Q: The target is an OmpR/PhoB-type domain-containing protein from Serratia: MLMGIMKGEIYGFLIDEEILFDINKKRLIRFSDDTELRAVTISAVSLSVNLVRLLTLLLTSEKGVVVSKNDILNNVWEDNNLSSSSQRLWHAINELRRKLMAMGLSSDFISSVRDSGYFINNHKVTPLFYG

The starting antibody Fv, numbered sequentially along each chain, is: VH: EVQLVQSGAEVKKPGASVKVSCKASGYDSTEPLTYWVRQAPGQGLEWIGEIFLNSGSANFNEKFKSRATLTVDTSTSTAYLELSSLRSEDTAVYYCARLNPDSYWGQGTLVTVSS VL: DIQMTQSPSSLSASVGDRVTITCKASQNILTWLAWFQQKPGKAPKGLIRSASTLLSGVPSRFSGSGSGTDFTLTISSLQPEDFATYYCQQSASSVLTFGQGTKVEIK

In silico complex, binder last:
């Protein structure tokens, strides 16, 4: 259960005014303006349910707050059958990084802090609300 | 125990610059940000800006963006605020802070700007 | 910028009283709100993060609540050492803003 998300009426986030993260549709959509081509480019990638939960948790965390590995595991994976939680987290972070990089964000958009957790680097993140 | 130790009080003339240092000690900090806040005499808290320690990237209050510079020296665990083109209304106590996972504030640096 | 309005601007209370301070944001900030205490001549001290998370070493008589635009700091039983000015602060935008402060005086 994503505790922070369940308290808010958020449907998504706009990242750097160019990338829409749509929670319900489970996707990232990039809008870019290529002045040289005089066109708007639209790109999209799909996210699994767990990647949506992971990204939502990271983007709803307060600026300057490292989200601990334990908090991520507790909020993203509700399945108590898992024995290799750190490896699962590492793979999910790397998969999410690859999808964010496909949208044009740098590999350090999600930064790691050794022995602690993860945080979102200095980017404009605007929550988008229902109603 | 984490401590943030700031440089000493400064007296400046209008038009000068000041550079305030903020050194972290006590443990290897995993804090991604250092915040800078000031408080003019008898007034509330005013955010100046912040710097991400891993990238050196900074955000500023628009009021200060043209005059403020934030830097970090990771080898000495020291962050710096430089404020140029000082005016008398810049007289304040300047604080650095790290707010993750707990709140740690420097002791404050009084900067007095007078002719 | 997101404006933060605290109420009241000052109050007087007796030891043992329940004290409530409110903070209103000019737009929805989810739970991205912190509370600080500042005593005269001292640096601020953090009390609450993320609207309701009590920081380490802060007495349990302090609590925070709220989400969206309306937030509350509560001191369940005021102690003599709680004489201070209290500030809320939002971190929802790239520009952080503080409330104007609430001065709490002990009778």
């Amino acid at each position: 259960m994503l505790m922070g998300i369940m308290k808010g009426e958020i449907y998504g986030f706009l990242i750097d005014e160019e990338i829409l993260f749509d929670i319900n549709k489970k996707r990232l959509i990039r809008f870019s303006d290529d002045t040289e081509l005089r066109a708007v480019t639209i790109s999209a990638v799909s996210l699994s349910v767990n990647l949506v939960r992971l990204l939502t948790l990271l983007l709803t965390s307060e600026k300057g707050v490292v989200v601990s590995k334990n908090d991520i595991l507790n909020n993203v994976w509700e399945d108590n059958n898992l024995s290799s939680s750190s490896q699962r987290l590492w793979h999910a972070i790397n998969e999410l990084r690859r999808k964010l990089m496909a949208m044009g964000l740098s590999s350090d958009f999600i930064s790691s802090v050794r022995d602690s957790g993860y945080f979102i680097n200095n980017h404009k993140v605007t929550p988008l609300f229902y109603g | 125990e984490v401590q943030l130790v700031q440089s000493g009080a400064e007296v400046k003339k209008p038009g000068a610059s000041v550079k305030v240092s903020c050194k972290a000690s006590g443990y290897d900090s995993t804090e991604p940000l250092t915040y800078w806040v000031r408080q003019a005499p008898g007034q509330g808290l005013e955010w100046i800006g912040e710097i991400f320690l891993n990238s050196g990237s900074a955000n500023f209050n628009e009021k200060f963006k043209s005059r403020a510079t934030l830097t970090v020296d990771t080898s000495t665990s020291t962050a710096y605020l430089e404020l140029s083109s000082l005016r008398s209304e810049d007289t304040a106590v300047y604080y650095c802070a790290r707010l993750n996972p707990d709140s740690y504030w420097g002791q404050g640096t009084l900067v007095t700007v007078s002719s | 910028d997101i404006q933060m309005t605290q109420s009241p601007s000052s109050l007087s209370a007796s030891v043992g009283d329940r004290v409530t301070i409110t903070c209103k944001a000019s737009q929805n900030i989810l739970t991205w709100l912190a509370w600080f205490q500042q005593k005269p001549g001292k640096a601020p001290k953090g009390l609450i993060r993320s609207a309701s998370t009590l920081l380490s070493g802060v007495p349990s008589r302090f609590s925070g609540s709220g989400s969206g635009t309306d937030f509350t700091l509560t001191i369940s039983s005021l102690q003599p050492e709680d004489f201070a000015t209290y500030y809320c602060q939002q971190s929802a935008s790239s520009v952080l803003t503080f409330g104007q402060g609430t001065k709490v005086e002990i009778k």

A: Every structure and binding outcome here is computed rather than measured.

Q: With H: marking the heavy chain, L: the light chain and no prefix the target, what do H:N59T and L:L30F do?

A: The variant ranks far lower, so the start remains the incumbent. Originally, H:Asn59 in CDR-H2 hydrogen-bonds to Asn122, and L:Leu30 in CDR-L1 rests against Ile10 and Phe129. The variant cannot be placed reliably; threonine may be too short, or phenylalanine too bulky.

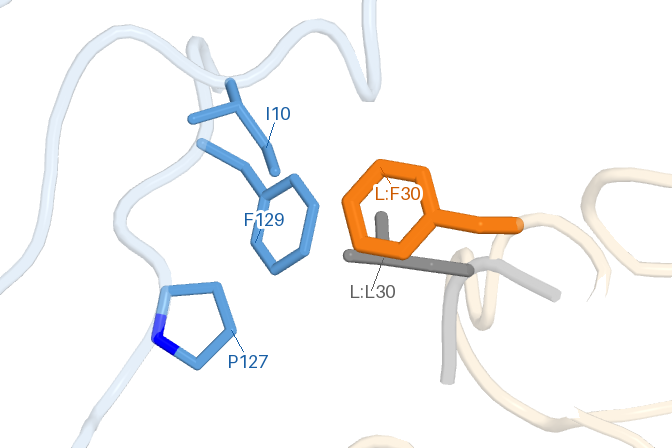
L:L30F near Ile10, Pro127 and Phe129, with the old side chain gray, the new one orange and target residues blue. In every panel, a dashed line is a polar contact in that particular model; the text goes by what most predictions agree on, which may be fewer bonds.

Q: What about H:N100R in CDR-H3 with L:S93L in CDR-L3?

A: This pair comes out ahead in the prediction and becomes the incumbent. H:Asn100 touches Val65, whereas the longer arginine also reaches Gly64 and forms a salt bridge with Glu62. L:Leu93 trades serine's backbone hydrogen bond to Lys63 for contact with Thr126. Either the charge pairing or the added nonpolar surface could explain the gain.

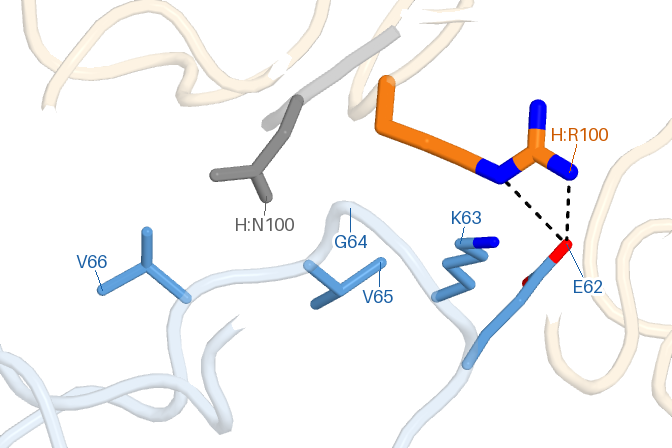
H:N100R beside Glu62, Lys63, Gly64, Val65 and Val66.

Q: How do L:L30I and L:S94G fare?

A: They rank about level with the incumbent and are not kept. L:Leu30 at this point touches only Phe129, and isoleucine adds Ile10 and Pro127. In CDR-L3, L:Ser94 grazes Lys63 and Lys124, glycine just Lys63. Both substitutions seem tolerated, but the wider hydrophobic contact brings no net gain.

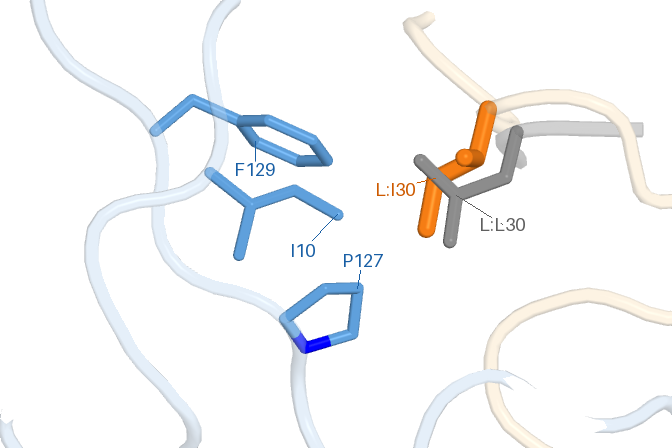
L:L30I beside Ile10, Pro127 and Phe129.

Q: And H:N59P with L:N28F in CDR-L1?

A: The pair scores far below the incumbent, with no dependable binding arrangement. Proline cannot reproduce the side-chain hydrogen bond from H:Asn59 to Asn122, and it constrains the backbone. L:Asn28 lies against Phe129, a plausible partner for an aromatic ring, but its replacement cannot be judged separately.

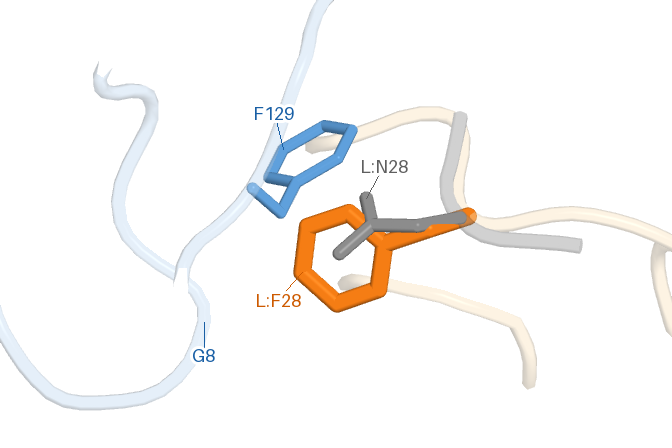
L:N28F with Gly8 and Phe129.

Q: What follows from H:T30D in CDR-H1 and L:L96R in CDR-L3?

A: The modelled interaction gets much stronger, making this the incumbent. H:Asp30 keeps threonine's contact with Val113. L:Leu96 only brushes Lys63, but arginine hydrogen-bonds to its backbone, which may outweigh bringing like charges together. Elsewhere, H:Asn54 gains a hydrogen bond to Ser111 and H:Leu99 meets Gly64, while H:Arg100 loses its salt bridge. The credit belongs to the pair.

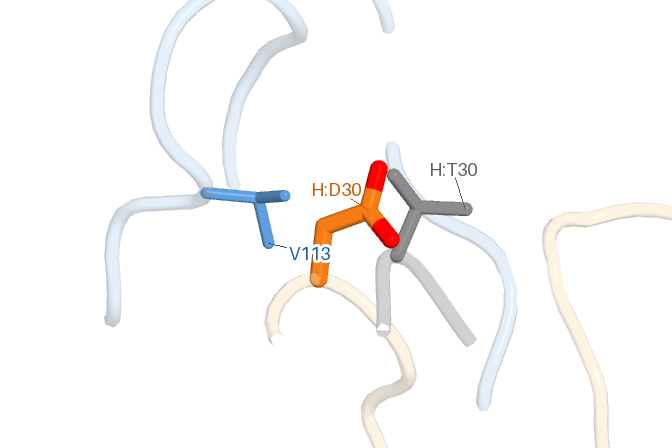
H:T30D next to Val113.

Q: How does H:N54F in CDR-H2 with L:T31S in CDR-L1 compare?

A: It falls far behind in the prediction, and its placement is uncertain. H:Asn54 hydrogen-bonds to Ser111 and Asn121, which a phenyl ring cannot do. L:Thr31 has no lasting contact with the target, so losing the amide is the likelier cause.

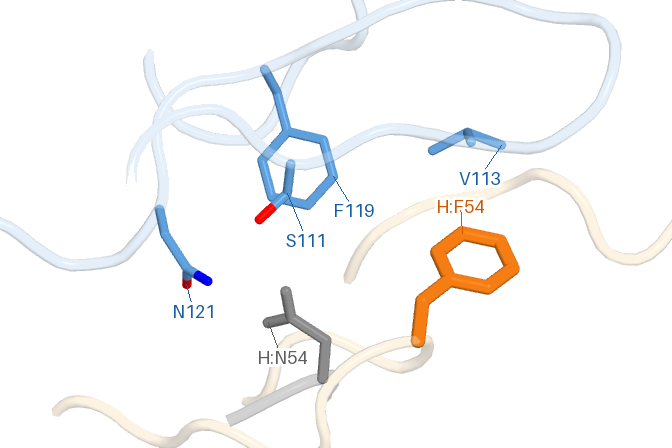
H:N54F among Ser111, Val113, Phe119 and Asn121.

Q: What happens with H:F52L in CDR-H2 and L:S94G?

A: The design ranks far lower and has no convincing docked position. H:Phe52 lies against Lys63, Phe119, Asn121 and Asn122, a spread that leucine may be unable to cover. L:Ser94 only skims the target, and glycine there appeared tolerable earlier, so suspicion falls mainly on losing the ring.

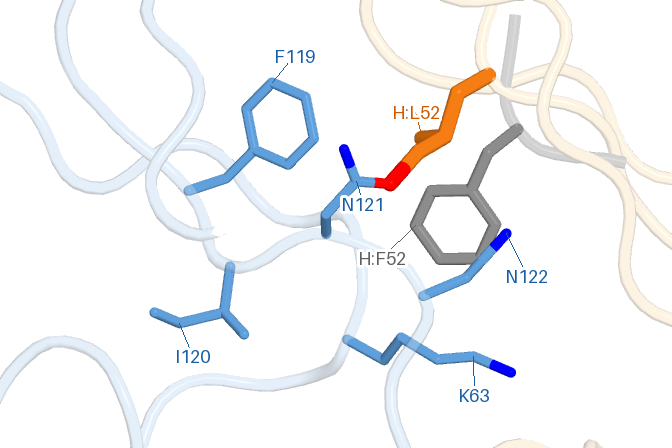
H:F52L with Lys63, Phe119, Ile120, Asn121 and Asn122.

Q: And L:W32H in CDR-L1 with L:S50K in CDR-L2?

A: These score far below the incumbent, without a trustworthy model of the complex. L:Trp32 covers Thr60, Ser61, Glu62 and Pro127 and hydrogen-bonds to the backbone of Thr60 and Ser61; histidine offers much less surface. L:Ser50 hydrogen-bonds to Glu62, and lysine, despite its complementary charge, may be too long there.

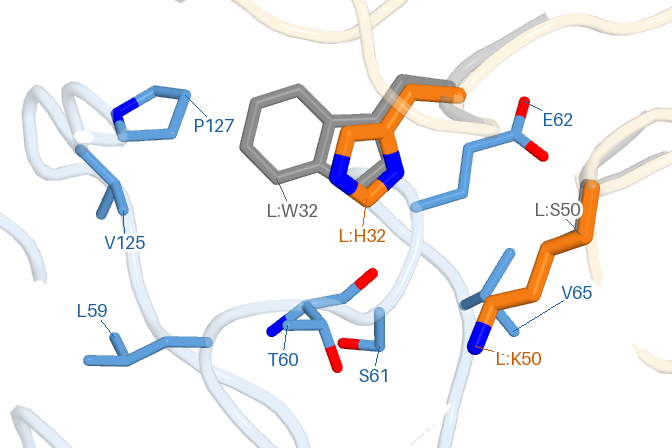
L:W32H and L:S50K laid onto the earlier design's pose, with Thr60, Ser61, Glu62 and Pro127.

Q: What comes of L:A34N in CDR-L1 and L:R96M?

A: The modelled interaction gets much weaker. Asparagine, like L:Ala34, only grazes Glu62. Methionine loses the hydrogen bond from L:Arg96 to the Lys63 backbone and has no persistent contact, and H:Arg100 regaining its Glu62 salt bridge does not compensate. Together with the earlier gain over leucine, this suggests that L:96 benefits from a long hydrogen-bond donor.

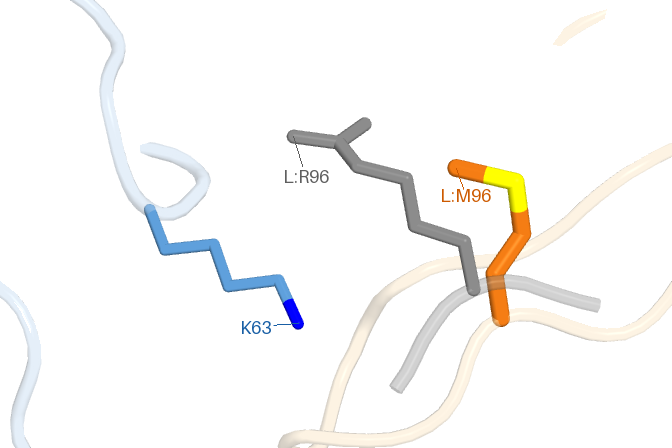
L:R96M near Lys63.

Q: Where does H:S57D in CDR-H2 with L:N28F land?

A: It lands far behind in the prediction. H:Ser57 hydrogen-bonds to Asn122, while aspartate touches it without that bond. L:Phe28 meets Phe129 as asparagine does, but neighbouring L:Leu30 leaves Pro127 and Phe129 for Thr60. The lost bond and the disturbed hydrophobic patch could both contribute.

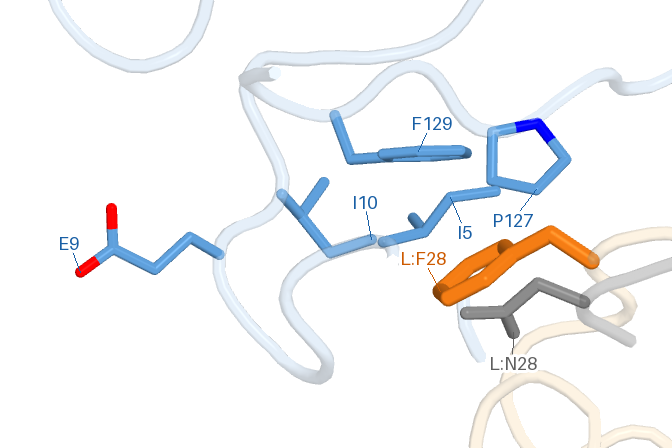
L:N28F with Ile5, Glu9, Ile10, Pro127 and Phe129.

Q: What about H:F52H with L:L33F in CDR-L1?

A: This ranks far lower, and the prediction settles on no clear pose. Histidine is smaller and more polar than H:Phe52, perhaps a poor match for Phe119 and its surroundings. L:Leu33 has only marginal contact with Glu62, though a larger residue could distort its loop.

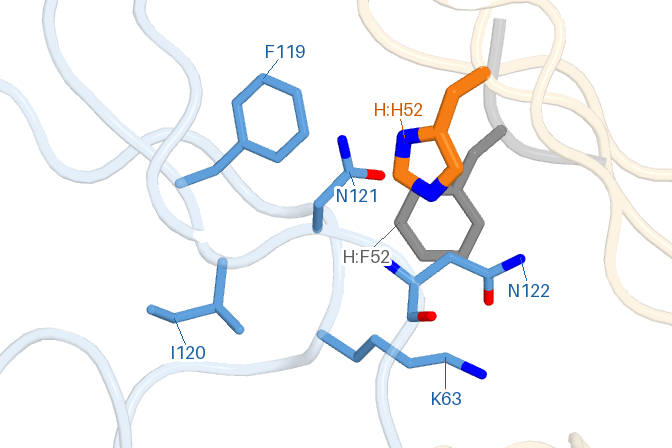
H:F52H among Lys63, Phe119, Ile120, Asn121 and Asn122.

Q: How do H:D30K and L:S91Y in CDR-L3 do?

A: They score far below the incumbent. H:Lys30 keeps the Val113 contact and adds a hydrogen bond to the Arg114 backbone. L:Ser91 sits against Lys63, but tyrosine meets Glu62 instead, while H:Glu50 no longer nestles against Lys63. The large ring may upset the fit around that lysine, though the charge reversal could matter too.

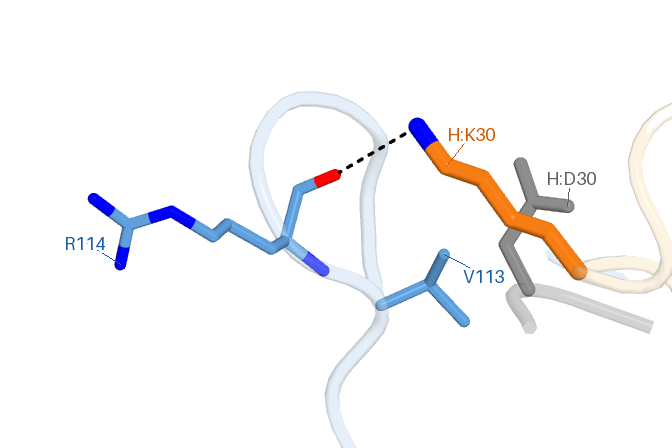
H:D30K beside Val113 and Arg114.

Q: And H:F52Y with L:S94P?

A: The modelled interaction is much weaker. Tyrosine retains phenylalanine's contacts with Phe119, Asn121 and Asn122 but loses Lys63. Proline settles against Lys124, which L:Ser94 only skims, and L:Leu93 loses Thr126. Either the added hydroxyl or a stiffened CDR-L3 may be responsible.

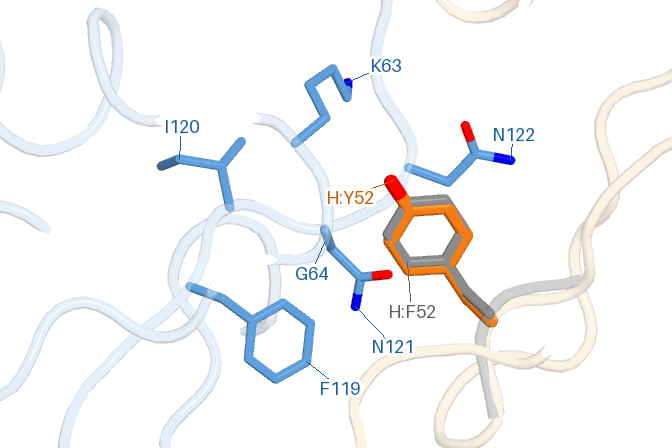
H:F52Y with Lys63, Gly64, Phe119, Asn121 and Asn122.

Q: What do H:P32L in CDR-H1 and H:P101L in CDR-H3 yield?

A: They rank lower than the incumbent. H:Leu32 touches Gly64, Val66 and Phe119 just as proline does, and neither residue at H:101 engages the target consistently. However, H:Asp30 loses Val113, and H:Phe52 loses Phe119 and Asn121. The prolines may help by holding their loops in shape.

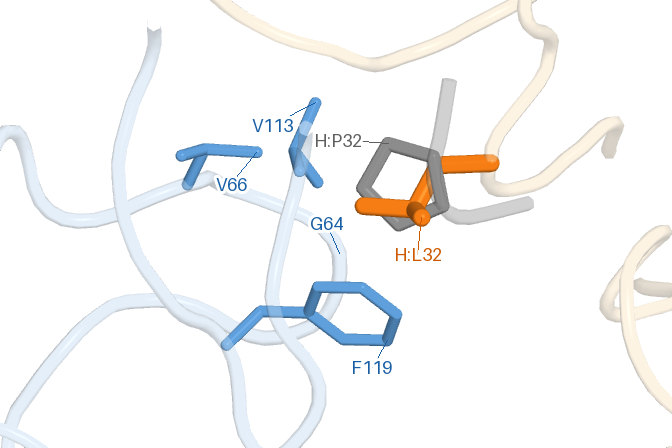
H:P32L among Gly64, Val66, Val113 and Phe119.

Q: How about H:S57D with L:L30D?

A: That pair comes out far behind in the prediction. H:Asp57 again lacks serine's hydrogen bond to Asn122. L:Asp30 keeps Phe129 but gives up leucine's contacts with Ile10 and Pro127, plausibly because a charge suits this nonpolar patch poorly. A new salt bridge from L:Arg96 to Glu62 does not rescue it.

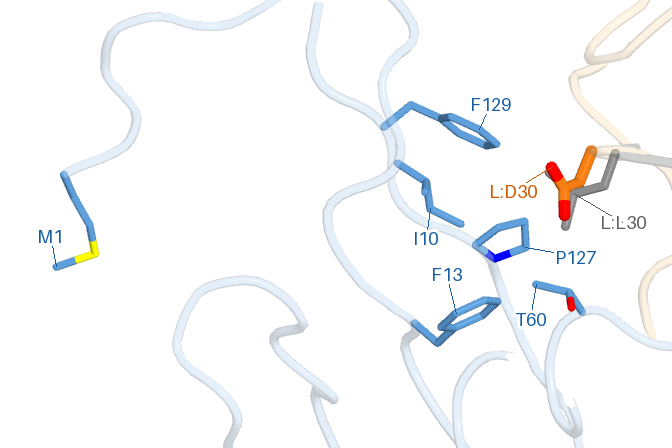
L:L30D with Ile10, Phe13, Thr60, Pro127 and Phe129.

Q: What is the effect of H:N59R with L:A34I?

A: The variant scores far below the incumbent and cannot be positioned with confidence. Arginine may be too long to reproduce the hydrogen bond from H:Asn59 to Asn122. Isoleucine adds bulk where L:Ala34 only brushes Glu62 and could crowd its neighbours.

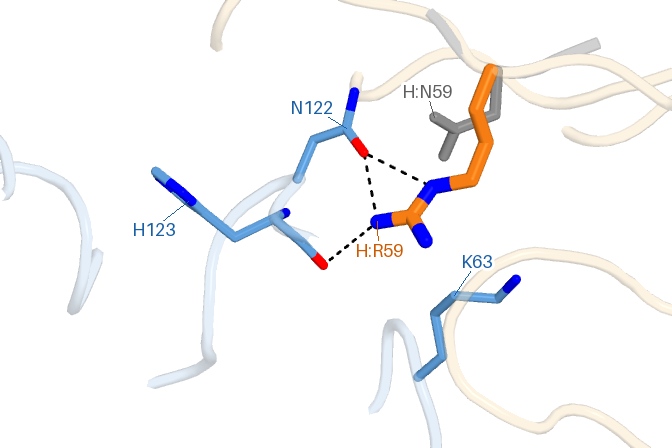
H:N59R near Lys63, Asn122 and His123.

Q: And H:P32L with L:W32G?

A: The modelled interaction weakens greatly. H:Leu32 keeps Val66 and Phe119 but loses Gly64. Glycine gives up all of L:Trp32's hydrogen bonds and surface contact, from Thr60 through Glu62 to Pro127. Since the drop was smaller when H:P32L accompanied H:P101L, removing the tryptophan probably adds much of the damage.

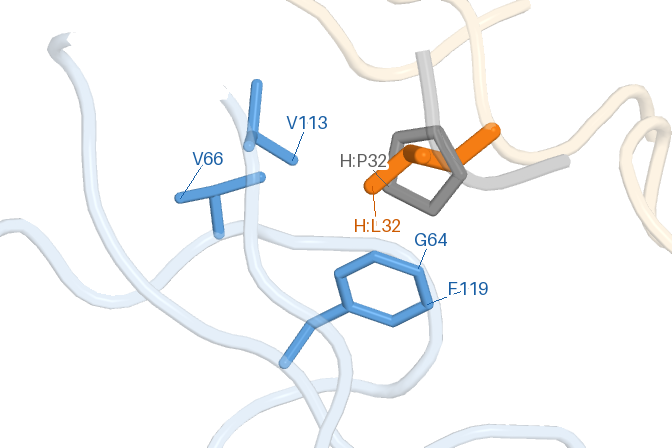
H:P32L beside Gly64, Val66, Val113 and Phe119.

Q: Which design ranks highest overall?

A: The one carrying H:T30D, H:N100R, L:S93L and L:L96R, which scores far above the start and has a confidently predicted interface: VH: EVQLVQSGAEVKKPGASVKVSCKASGYDSDEPLTYWVRQAPGQGLEWIGEIFLNSGSANFNEKFKSRATLTVDTSTSTAYLELSSLRSEDTAVYYCARLRPDSYWGQGTLVTVSS VL: DIQMTQSPSSLSASVGDRVTITCKASQNILTWLAWFQQKPGKAPKGLIRSASTLLSGVPSRFSGSGSGTDFTLTISSLQPEDFATYYCQQSALSVRTFGQGTKVEIK

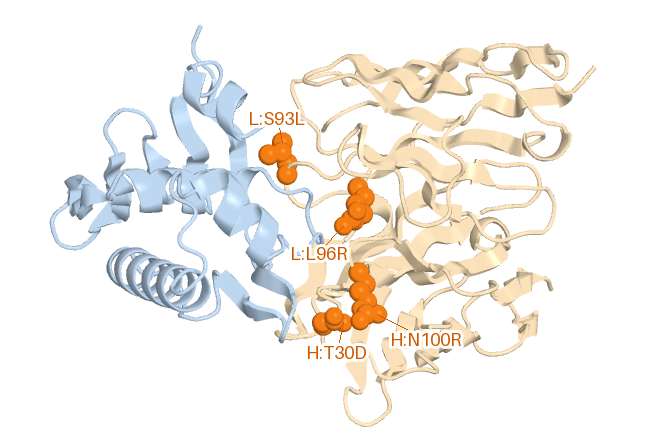
The whole final complex, with the target pale blue, the binder pale orange and side chains that differ from the start as orange spheres.

Q: What does this target want from a binder?

A: The predictions favor a close fit around the target loop from Ser61 to Val66. L:Trp32 supplies a broad ring that also hydrogen-bonds, and small, polar L:Ser50 engages Glu62. Around Lys63, acidic H:Glu50 pairs with the charge, L:Arg96 bonds to the backbone and compact L:Ser91 fits alongside.

Near Phe119, they favor phenylalanine at H:52 and proline at H:32, with short polar side chains at H:Asn54, H:Ser57 and H:Asn59 bonding to Ser111, Asn121 and Asn122. The patch of Ile10, Pro127 and Phe129 suits leucine or isoleucine at L:30, with L:Leu93 against nearby Thr126. H:Asp30 and H:Arg100 arrive in favorable pairs, but their own contributions are unclear.

The predictions argue against shrinking L:Trp32, replacing H:Phe52, giving up the hydrogen bonds to Asn122 or putting a charge at L:30, and an extra salt bridge to Glu62 does not guarantee a gain. Because every round changes a pair of residues, these preferences remain inferences.